An arginine near the end of an alanine-rich helix marks this site on the carboxymuconolactone decarboxylase-like domain-containing protein from Actinomycetes. The starting design, a 79-residue minibinder, reached that arginine with both its second and third helices. All structures and outcomes described here were predicted by a structural model and, though plausible, remain untested by experiment.

Target sequence: MASGRFYLDKADPENWAATNTWSARIAGSARDAGLHPAVIELMSVRISQLNGCAYCLDVHGRKALQLGITAQQLSVLPSWREADELFSDLERAALTIGEAATELPDPELRRAELARARAALTDAQYSALQWVAIRMNVYNRISILSEHPVRPRE

Starting binder: MIDYKNMTPDEAKSAALEAVKEQIEKRGITGVNAEWAEMMADDTLEDYFFDGRDEDGKLSDEAIKNMEKDLEYILELAQ

Computed backbone of the complex, before any changes:
Amino acid sequence: MASGRFYLDKADPENWAATNTWSARIAGSARDAGLHPAVIELMSVRISQLNGCAYCLDVHGRKALQLGITAQQLSVLPSWREADELFSDLERAALTIGEAATELPDPELRRAELARARAALTDAQYSALQWVAIRMNVYNRISILSEHPVRPRE
Amino acid sequence: MIDYKNMTPDEAKSAALEAVKEQIEKRGITGVNAEWAEMMADDTLEDYFFDGRDEDGKLSDEAIKNMEKDLEYILELAQ
Repeated sequence: MASGRFYLDKADPENWAATNTWSARIAGSARDAGLHPAVIELMSVRISQLNGCAYCLDVHGRKALQLGITAQQLSVLPSWREADELFSDLERAALTIGEAATELPDPELRRAELARARAALTDAQYSALQWVAIRMNVYNRISILSEHPVRPRE
Repeated sequence: MIDYKNMTPDEAKSAALEAVKEQIEKRGITGVNAEWAEMMADDTLEDYFFDGRDEDGKLSDEAIKNMEKDLEYILELAQ
């Protein structure tokens, strides 16, 4: 192979375009639910940590910082459950949903975790955060399977 | 009508983003919807012009078409 990598997004540009249209619709739902993009990026970083998507960590870590998520929050994020004071109620609800949607723990635990997150959210926010979490898992898989590179910045 | 092929990536992104801002004004998109549209467009343009998915050479005619389609959808969602 010429490059040694096979990019799903380049090989199937119509599938990629449809994925991006779907993603934009979900982003619109999150906006309409009153969710700040910073919370979305924080959740996206956590999901990308769980799935091990280095490309996605580089992209969403940068976006999170640009949107006001602190370097301290990002450093502690893998242990966020031990650091309640660094995250708002909304941020913790988003992280709970992001982890539940990614790890899919046993139904009893999953149901309990989602019920706790839902108590802090409107129905629209609860729905949108679940859709964002599903979307991020899709993009993690596309990037991992495509071996999207992490390039040093100048 | 933007000729991306005779521009640097920085020039191309800047030109495309300005075109989106003009469309935001023309379509009467204001407030949080305008801010959302600009943010989404900026992210989309960064992906096409700078991130690894489209940085390994010239932006193909198909990639330009998909980019413009994505920007149009963002504007529709923001209305």

Each step made one edit to the baseline, meaning the best binder design up to that point.

## Step 1: L77Q

L77Q was predicted to weaken binding. Near the end of binder helix 3, Leu77 had rested against target Ala24 and made a backbone hydrogen bond to target Arg31. The glutamine variant could not be placed reliably on the target and was dropped. A polar amide was probably a poor partner for the alanine's methyl group.

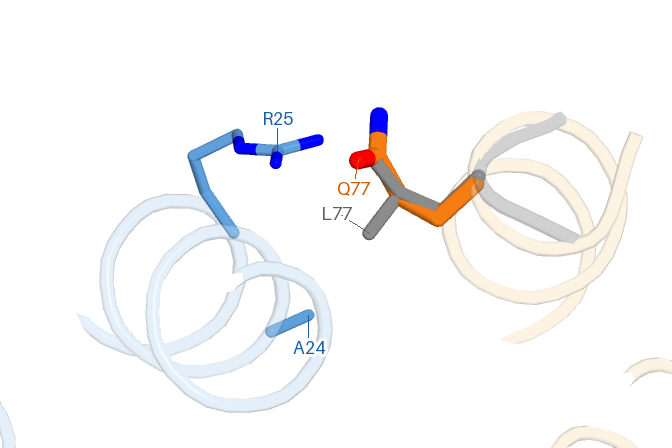
L77Q overlaid on the earlier design's pose, with the old side chain gray, the new one orange, and target Ala24 and Arg25 blue. These views use one predicted model apiece and draw its polar contacts as dashes; a bond that most other predictions lack is treated as absent in the text.

## Step 2: W36I

With W36I, the design was expected to be a much weaker binder. Trp36, in binder helix 2, had covered target Ala27, Gly28 and Arg31, and no dependable complex emerged with isoleucine. Alanine and glycine leave a shallow surface that a broad, flat ring can plausibly cover better than a short, branched chain. Tryptophan stayed.

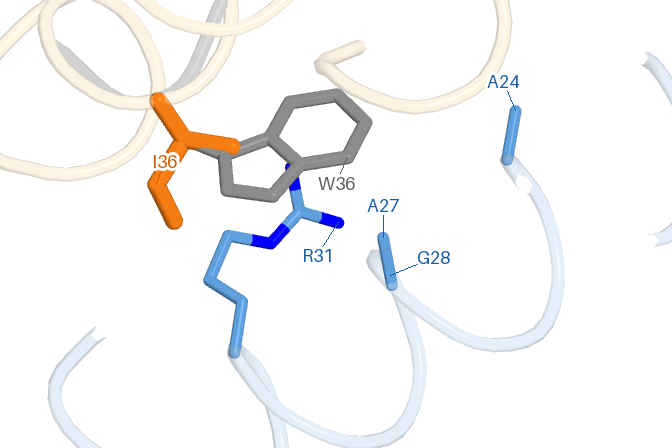
W36I superimposed on the earlier pose, with target Ala24, Ala27, Gly28 and Arg31.

## Step 3: N33W

The prediction for N33W was weaker binding. Asn33 of binder helix 2 had only grazed target Arg31, yet tryptophan there left the binder's position uncertain. So faint a contact did little to explain the loss, although the larger side chain may have been hard to accommodate.

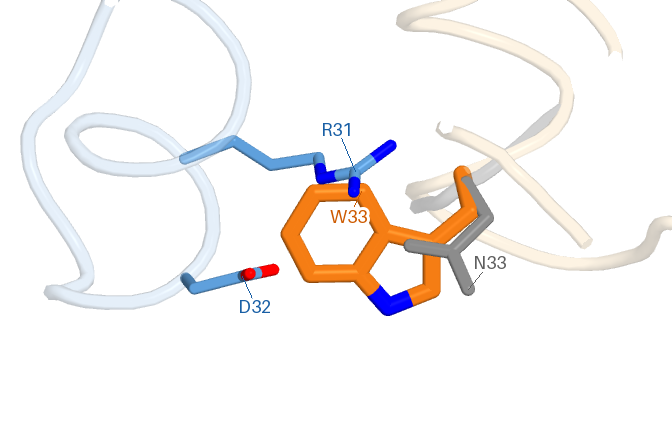
N33W laid onto the earlier pose, beside target Arg31 and Asp32.

## Step 4: Y48N

Y48N left predicted binding essentially unchanged. Tyr48, in binder helix 2, had brushed target Asn20, and the smaller asparagine found no lasting partner. Elsewhere, binder Glu46 gained a salt bridge to target Arg62. The ring seemed to contribute little, but removing it offered no advantage, so the starting design remained the baseline.

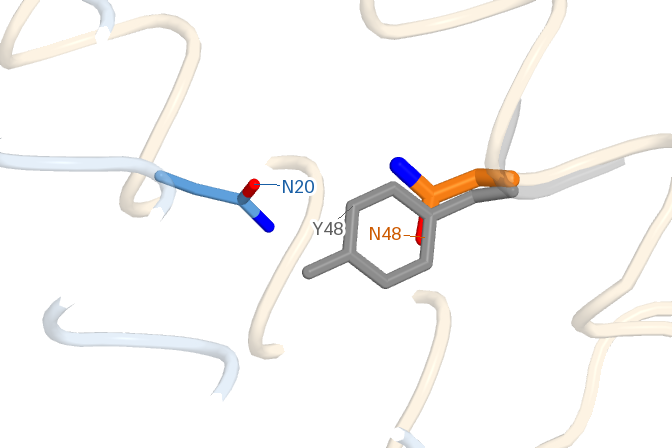
Y48N shown with target Asn20.

## Step 5: N66E

N66E was expected to give a weaker binder and was set aside. In binder helix 3, Asn66 had made glancing contact with target Pro13 and Ala17, while the glutamate variant had no well-defined placement. Neither nonpolar neighbor could compensate a carboxylate for lost water, which may account for the penalty.

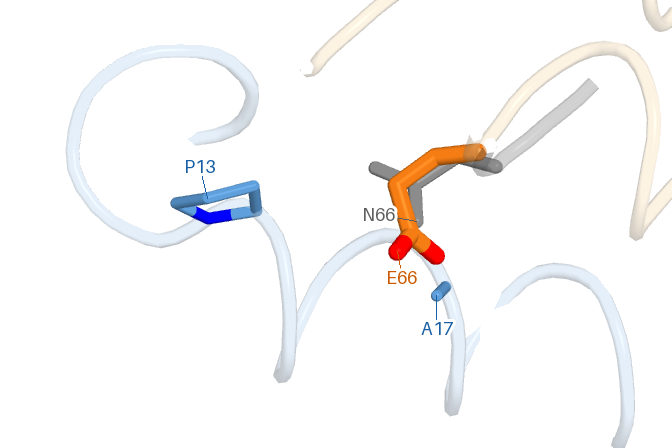
N66E next to target Pro13 and Ala17.

## Step 6: D70N

D70N was predicted to strengthen binding, and this variant became the baseline. Asp70 of binder helix 3 had sat loosely beside target Ala17, Asn20 and Thr21. Asparagine formed hydrogen bonds to the Ala17 backbone and to Thr21. The two side chains are similar in size, but an amide can donate a hydrogen bond to a backbone carbonyl and a carboxylate cannot, the likely source of the gain.

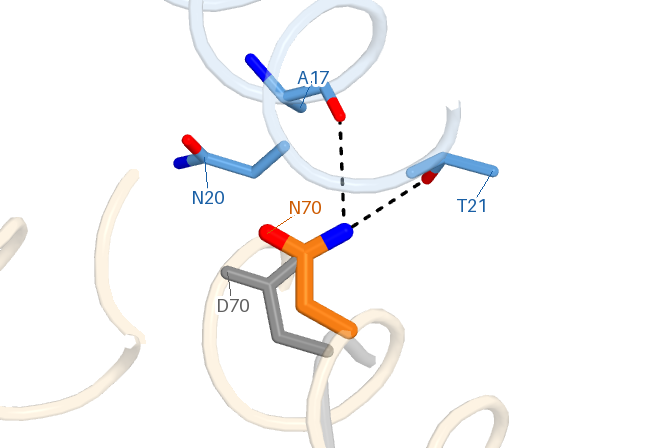
D70N with target Ala17, Asn20 and Thr21.

## Step 7: Y48A

Y48A made no appreciable difference to expected binding and was not kept. In the new baseline, binder Tyr48 leaned on target Trp16, whereas alanine held no steady contact. The binder's loop also adjusted: Asp51 left target Tyr55 and replaced Arg53 as a backbone hydrogen-bond partner of target Lys10, while Asp54 lost its salt bridge to that lysine. As with Y48N, the ring appeared dispensable.

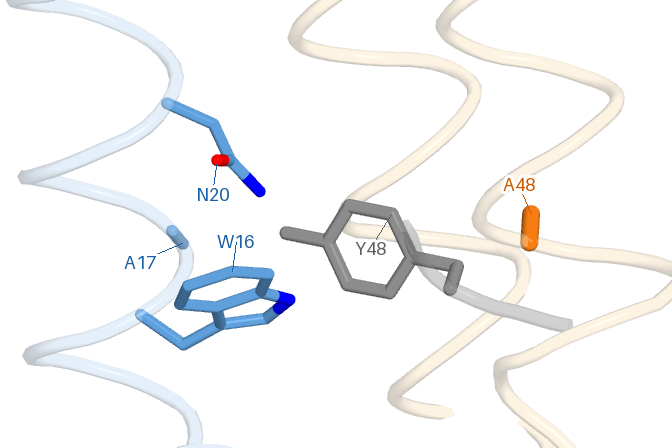
Y48A alongside target Trp16, Ala17 and Asn20.

## Step 8: F50D

The F50D variant was predicted to bind about as well as the baseline. Phe50, in the loop after binder helix 2, had skimmed target Tyr55 and Arg151, and aspartate kept only the light touch on Tyr55. There was presumably little packing to lose in this pose. Phenylalanine was retained.

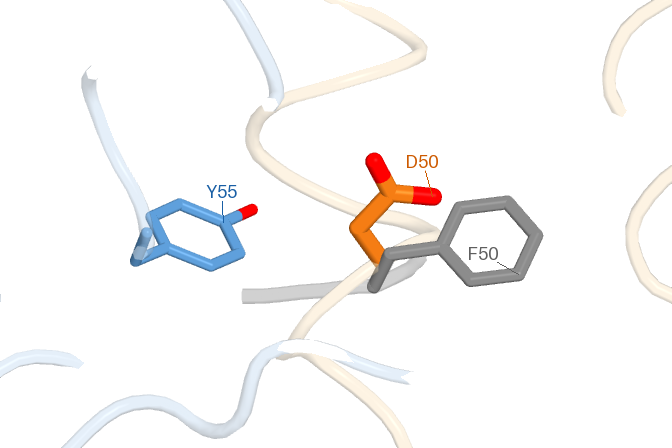
F50D near target Tyr55.

## Step 9: E46Q

E46Q was predicted to weaken binding sharply. Glu46 of binder helix 2 had made only marginal contact with target Tyr55 and Arg62, but with glutamine the model found no trustworthy arrangement. Those contacts did not explain so large a loss. Since the edit removed a charge while preserving shape, longer-range attraction to target Arg62 and Lys63 may have mattered.

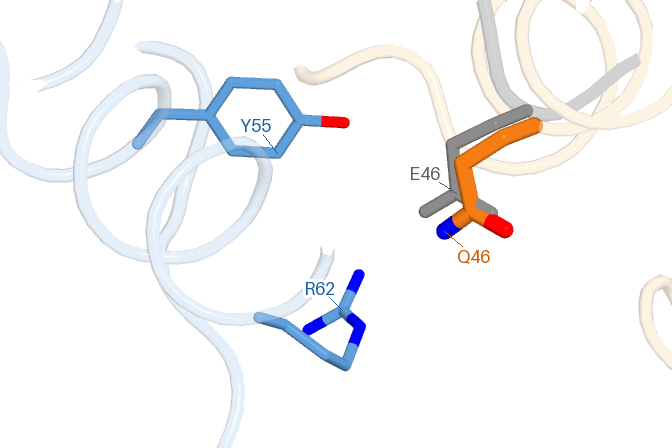
E46Q overlaid on the earlier pose, with target Tyr55 and Arg62.

## Step 10: Y73L

Predicted binding held steady with Y73L, and the baseline stood. Tyr73 in binder helix 3 had lain against target Thr21, Ala24 and Arg25, and leucine covered the same residues. Binder Asp51 exchanged its hydrogen bond to target Tyr55 for one involving backbone. Hydrophobic bulk seemed sufficient at position 73, with no need for a ring or hydroxyl.

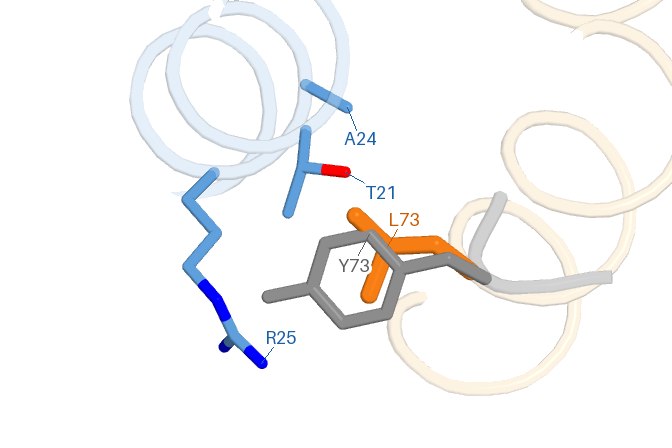
Y73L with target Thr21, Ala24 and Arg25.

## Step 11: L77W

The design carrying L77W was expected to be a far weaker binder. In the baseline, binder Leu77 nestled against target Ala24 and Arg25 and kept its backbone hydrogen bond to target Arg31. With tryptophan, the binding geometry became doubtful. Hydrophobicity alone was apparently not enough, and the indole may have been too large for the space.

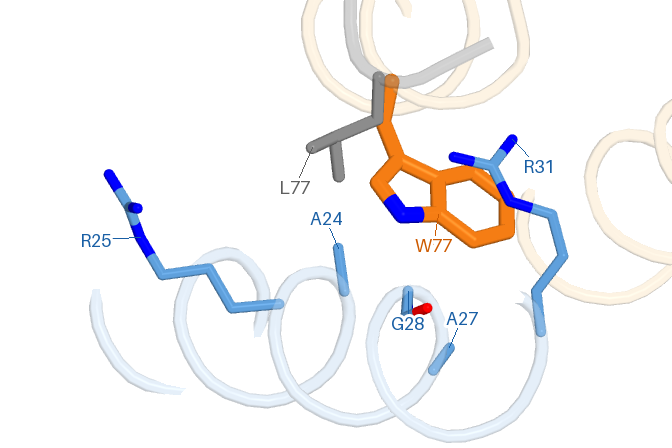
L77W among target Ala24, Arg25, Ala27, Gly28 and Arg31.

## Step 12: L77K

L77K brought a large predicted weakening of binding. Leucine's fit against target Ala24 and Arg25 gave way to a complex too uncertain to interpret. Lysine would bring positive charge near target Arg25 and Arg31, so repulsion may have compounded poorer packing. Together with glutamine and tryptophan, this suggested that binder position 77 needed a nonpolar side chain of moderate size.

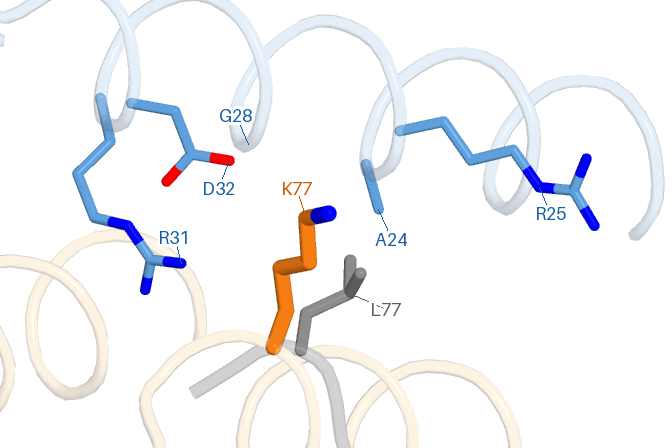
L77K with target Ala24, Arg25, Gly28, Arg31 and Asp32.

## Step 13: M39Y

M39Y was predicted to strengthen binding greatly, making M39Y+D70N the baseline. Met39 in binder helix 2 had contacted target Pro37. Tyrosine kept that contact, extended to target Glu41 and Leu67, and hydrogen-bonded to Glu41. A rigid ring tipped with a hydroxyl probably suited this mixture of nonpolar surface and acidic side chain.

The binder's loop changed too. Phe50 settled against target Tyr55 and His148, Asp51 lost its packing and hydrogen bond with Tyr55, and Arg53 gave up its backbone hydrogen bond to target Lys10.

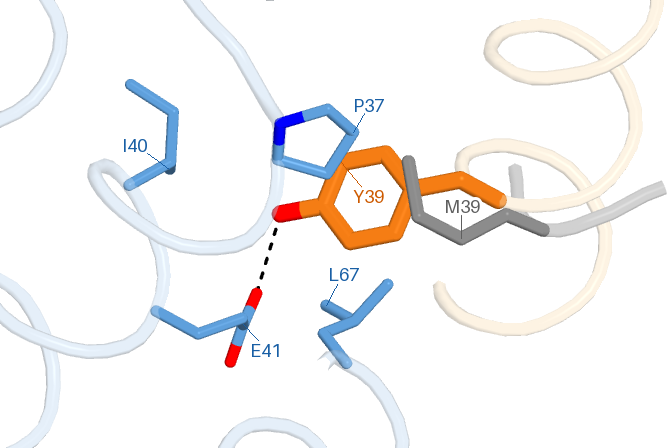
M39Y beside target Pro37, Ile40, Glu41 and Leu67.

## Step 14: D42E

D42E was expected to make the design a weaker binder. Asp42 in binder helix 2 had formed a salt bridge with target Lys63, but glutamate, despite its identical charge, made no persistent contact. Binder Tyr39 also lost its packing against target Glu41 and Leu67. The extra methylene probably misplaced the carboxylate and disturbed the neighboring fit, so aspartate stayed.

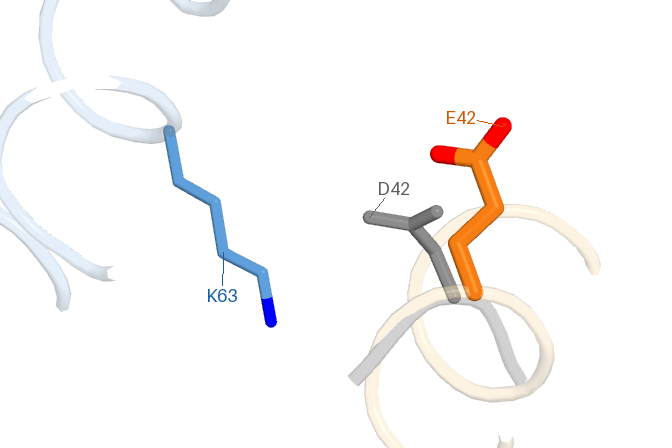
D42E shown with target Lys63.

## Step 15: N33W

N33W, this time on the M39Y+D70N baseline, was predicted to weaken binding severely. Tryptophan lay against target Arg31, which asparagine had hardly reached, but distant contacts shifted. Binder Phe50 left target Tyr55 and His148 and made a backbone hydrogen bond to target Arg151. Binder Glu46 gained a salt bridge with target Arg153, binder Asp51 hydrogen-bonded to Tyr55, and binder Asp43 was no longer close to the like charge of target Glu41.

Several of these changes looked favorable, so the contacts gave no clear explanation. Given the loss on both baselines, the bulky ring may have disturbed the binder's overall seating.

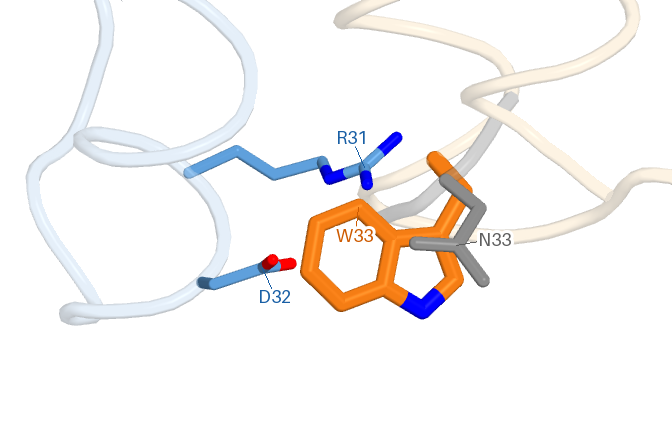
N33W next to target Arg31 and Asp32.

## Step 16: D10Y

D10Y was predicted to be neutral for binding and was not carried forward. Position 10 lay in binder helix 1, where neither aspartate nor tyrosine engaged the target consistently. Binder Phe50 lost its packing with target Tyr55 at no evident cost, suggesting that this contact alone was not decisive.

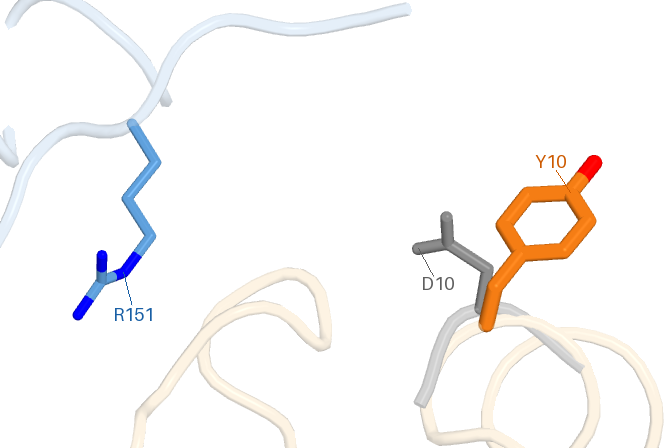
D10Y with target Arg151.

## Step 17: D47N

With D47N, the design was expected to be a stronger binder, and the edit joined the baseline. Asp47 of binder helix 2 had simply rested on target Trp16. Asparagine kept that contact, added a backbone hydrogen bond to Trp16, and both packed against and hydrogen-bonded to target Asn20. Binder Asp54 also gained packing with target Lys10. As at position 70, a neutral group able to donate hydrogen bonds seemed to suit this uncharged stretch of target helix.

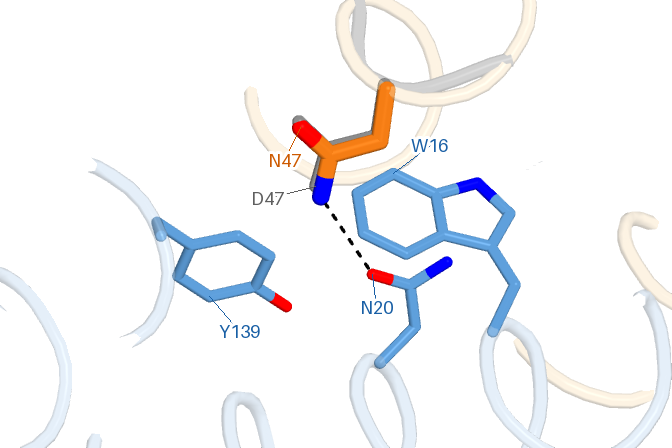
D47N alongside target Trp16, Asn20 and Tyr139.

## Step 18: E46D

E46D left expected binding about where it was, so the baseline kept glutamate. Binder Glu46 had by now settled against target Val59, and the shorter aspartate traded that contact for a salt bridge with target Lys63. Set beside E46Q, this suggested that negative charge mattered more here than side-chain length.

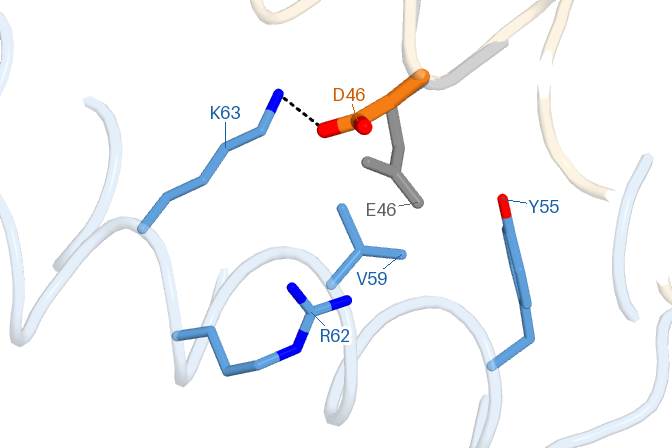
E46D with target Tyr55, Val59, Arg62 and Lys63.

## The resulting design

The best design overall was M39Y+D47N+D70N. It had a confidently modelled interface and was expected to be a far stronger binder than the starting design.

Final binder: MIDYKNMTPDEAKSAALEAVKEQIEKRGITGVNAEWAEYMADDTLENYFFDGRDEDGKLSDEAIKNMEKNLEYILELAQ

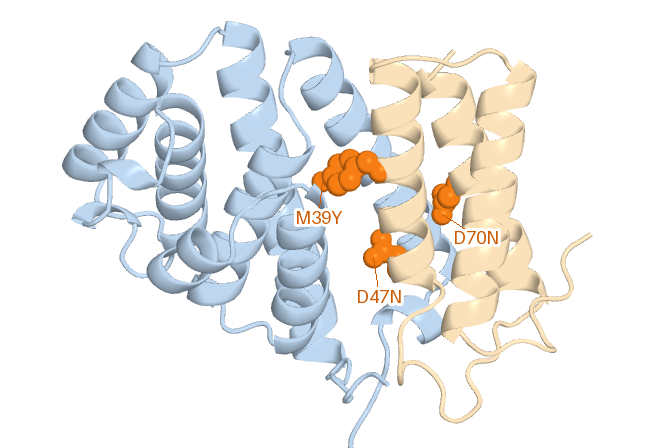
The whole final complex, with the target pale blue, the binder pale orange, and the side chains changed by M39Y+D47N+D70N as orange spheres.

## What this target wants from a binder

The predictions favored an interface carried by binder helices 2 and 3, with hydrophobic side chains sized to each patch. Binder Trp36 covered the shallow surface around target Ala27 and Arg31, binder Tyr39 spanned target Pro37, Glu41 and Leu67, and binder Leu77 fitted against target Ala24 and Arg25. Either tyrosine or leucine served at position 73.

Facing the target helix from Trp16 to Thr21, the predictions preferred asparagine to aspartate at binder positions 47 and 70. Near target Arg62 and Lys63 they preferred acids: aspartate specifically at position 42, and either acid at 46. Binder positions 10, 48 and 50 tolerated the edits tried, although 50 was tested only before its ring had settled onto the target.

The predictions argued against shrinking binder Trp36, placing tryptophan at 33, introducing an acid at 66, lengthening the acid at 42, neutralizing the one at 46, or putting a polar, positive or oversized side chain at 77.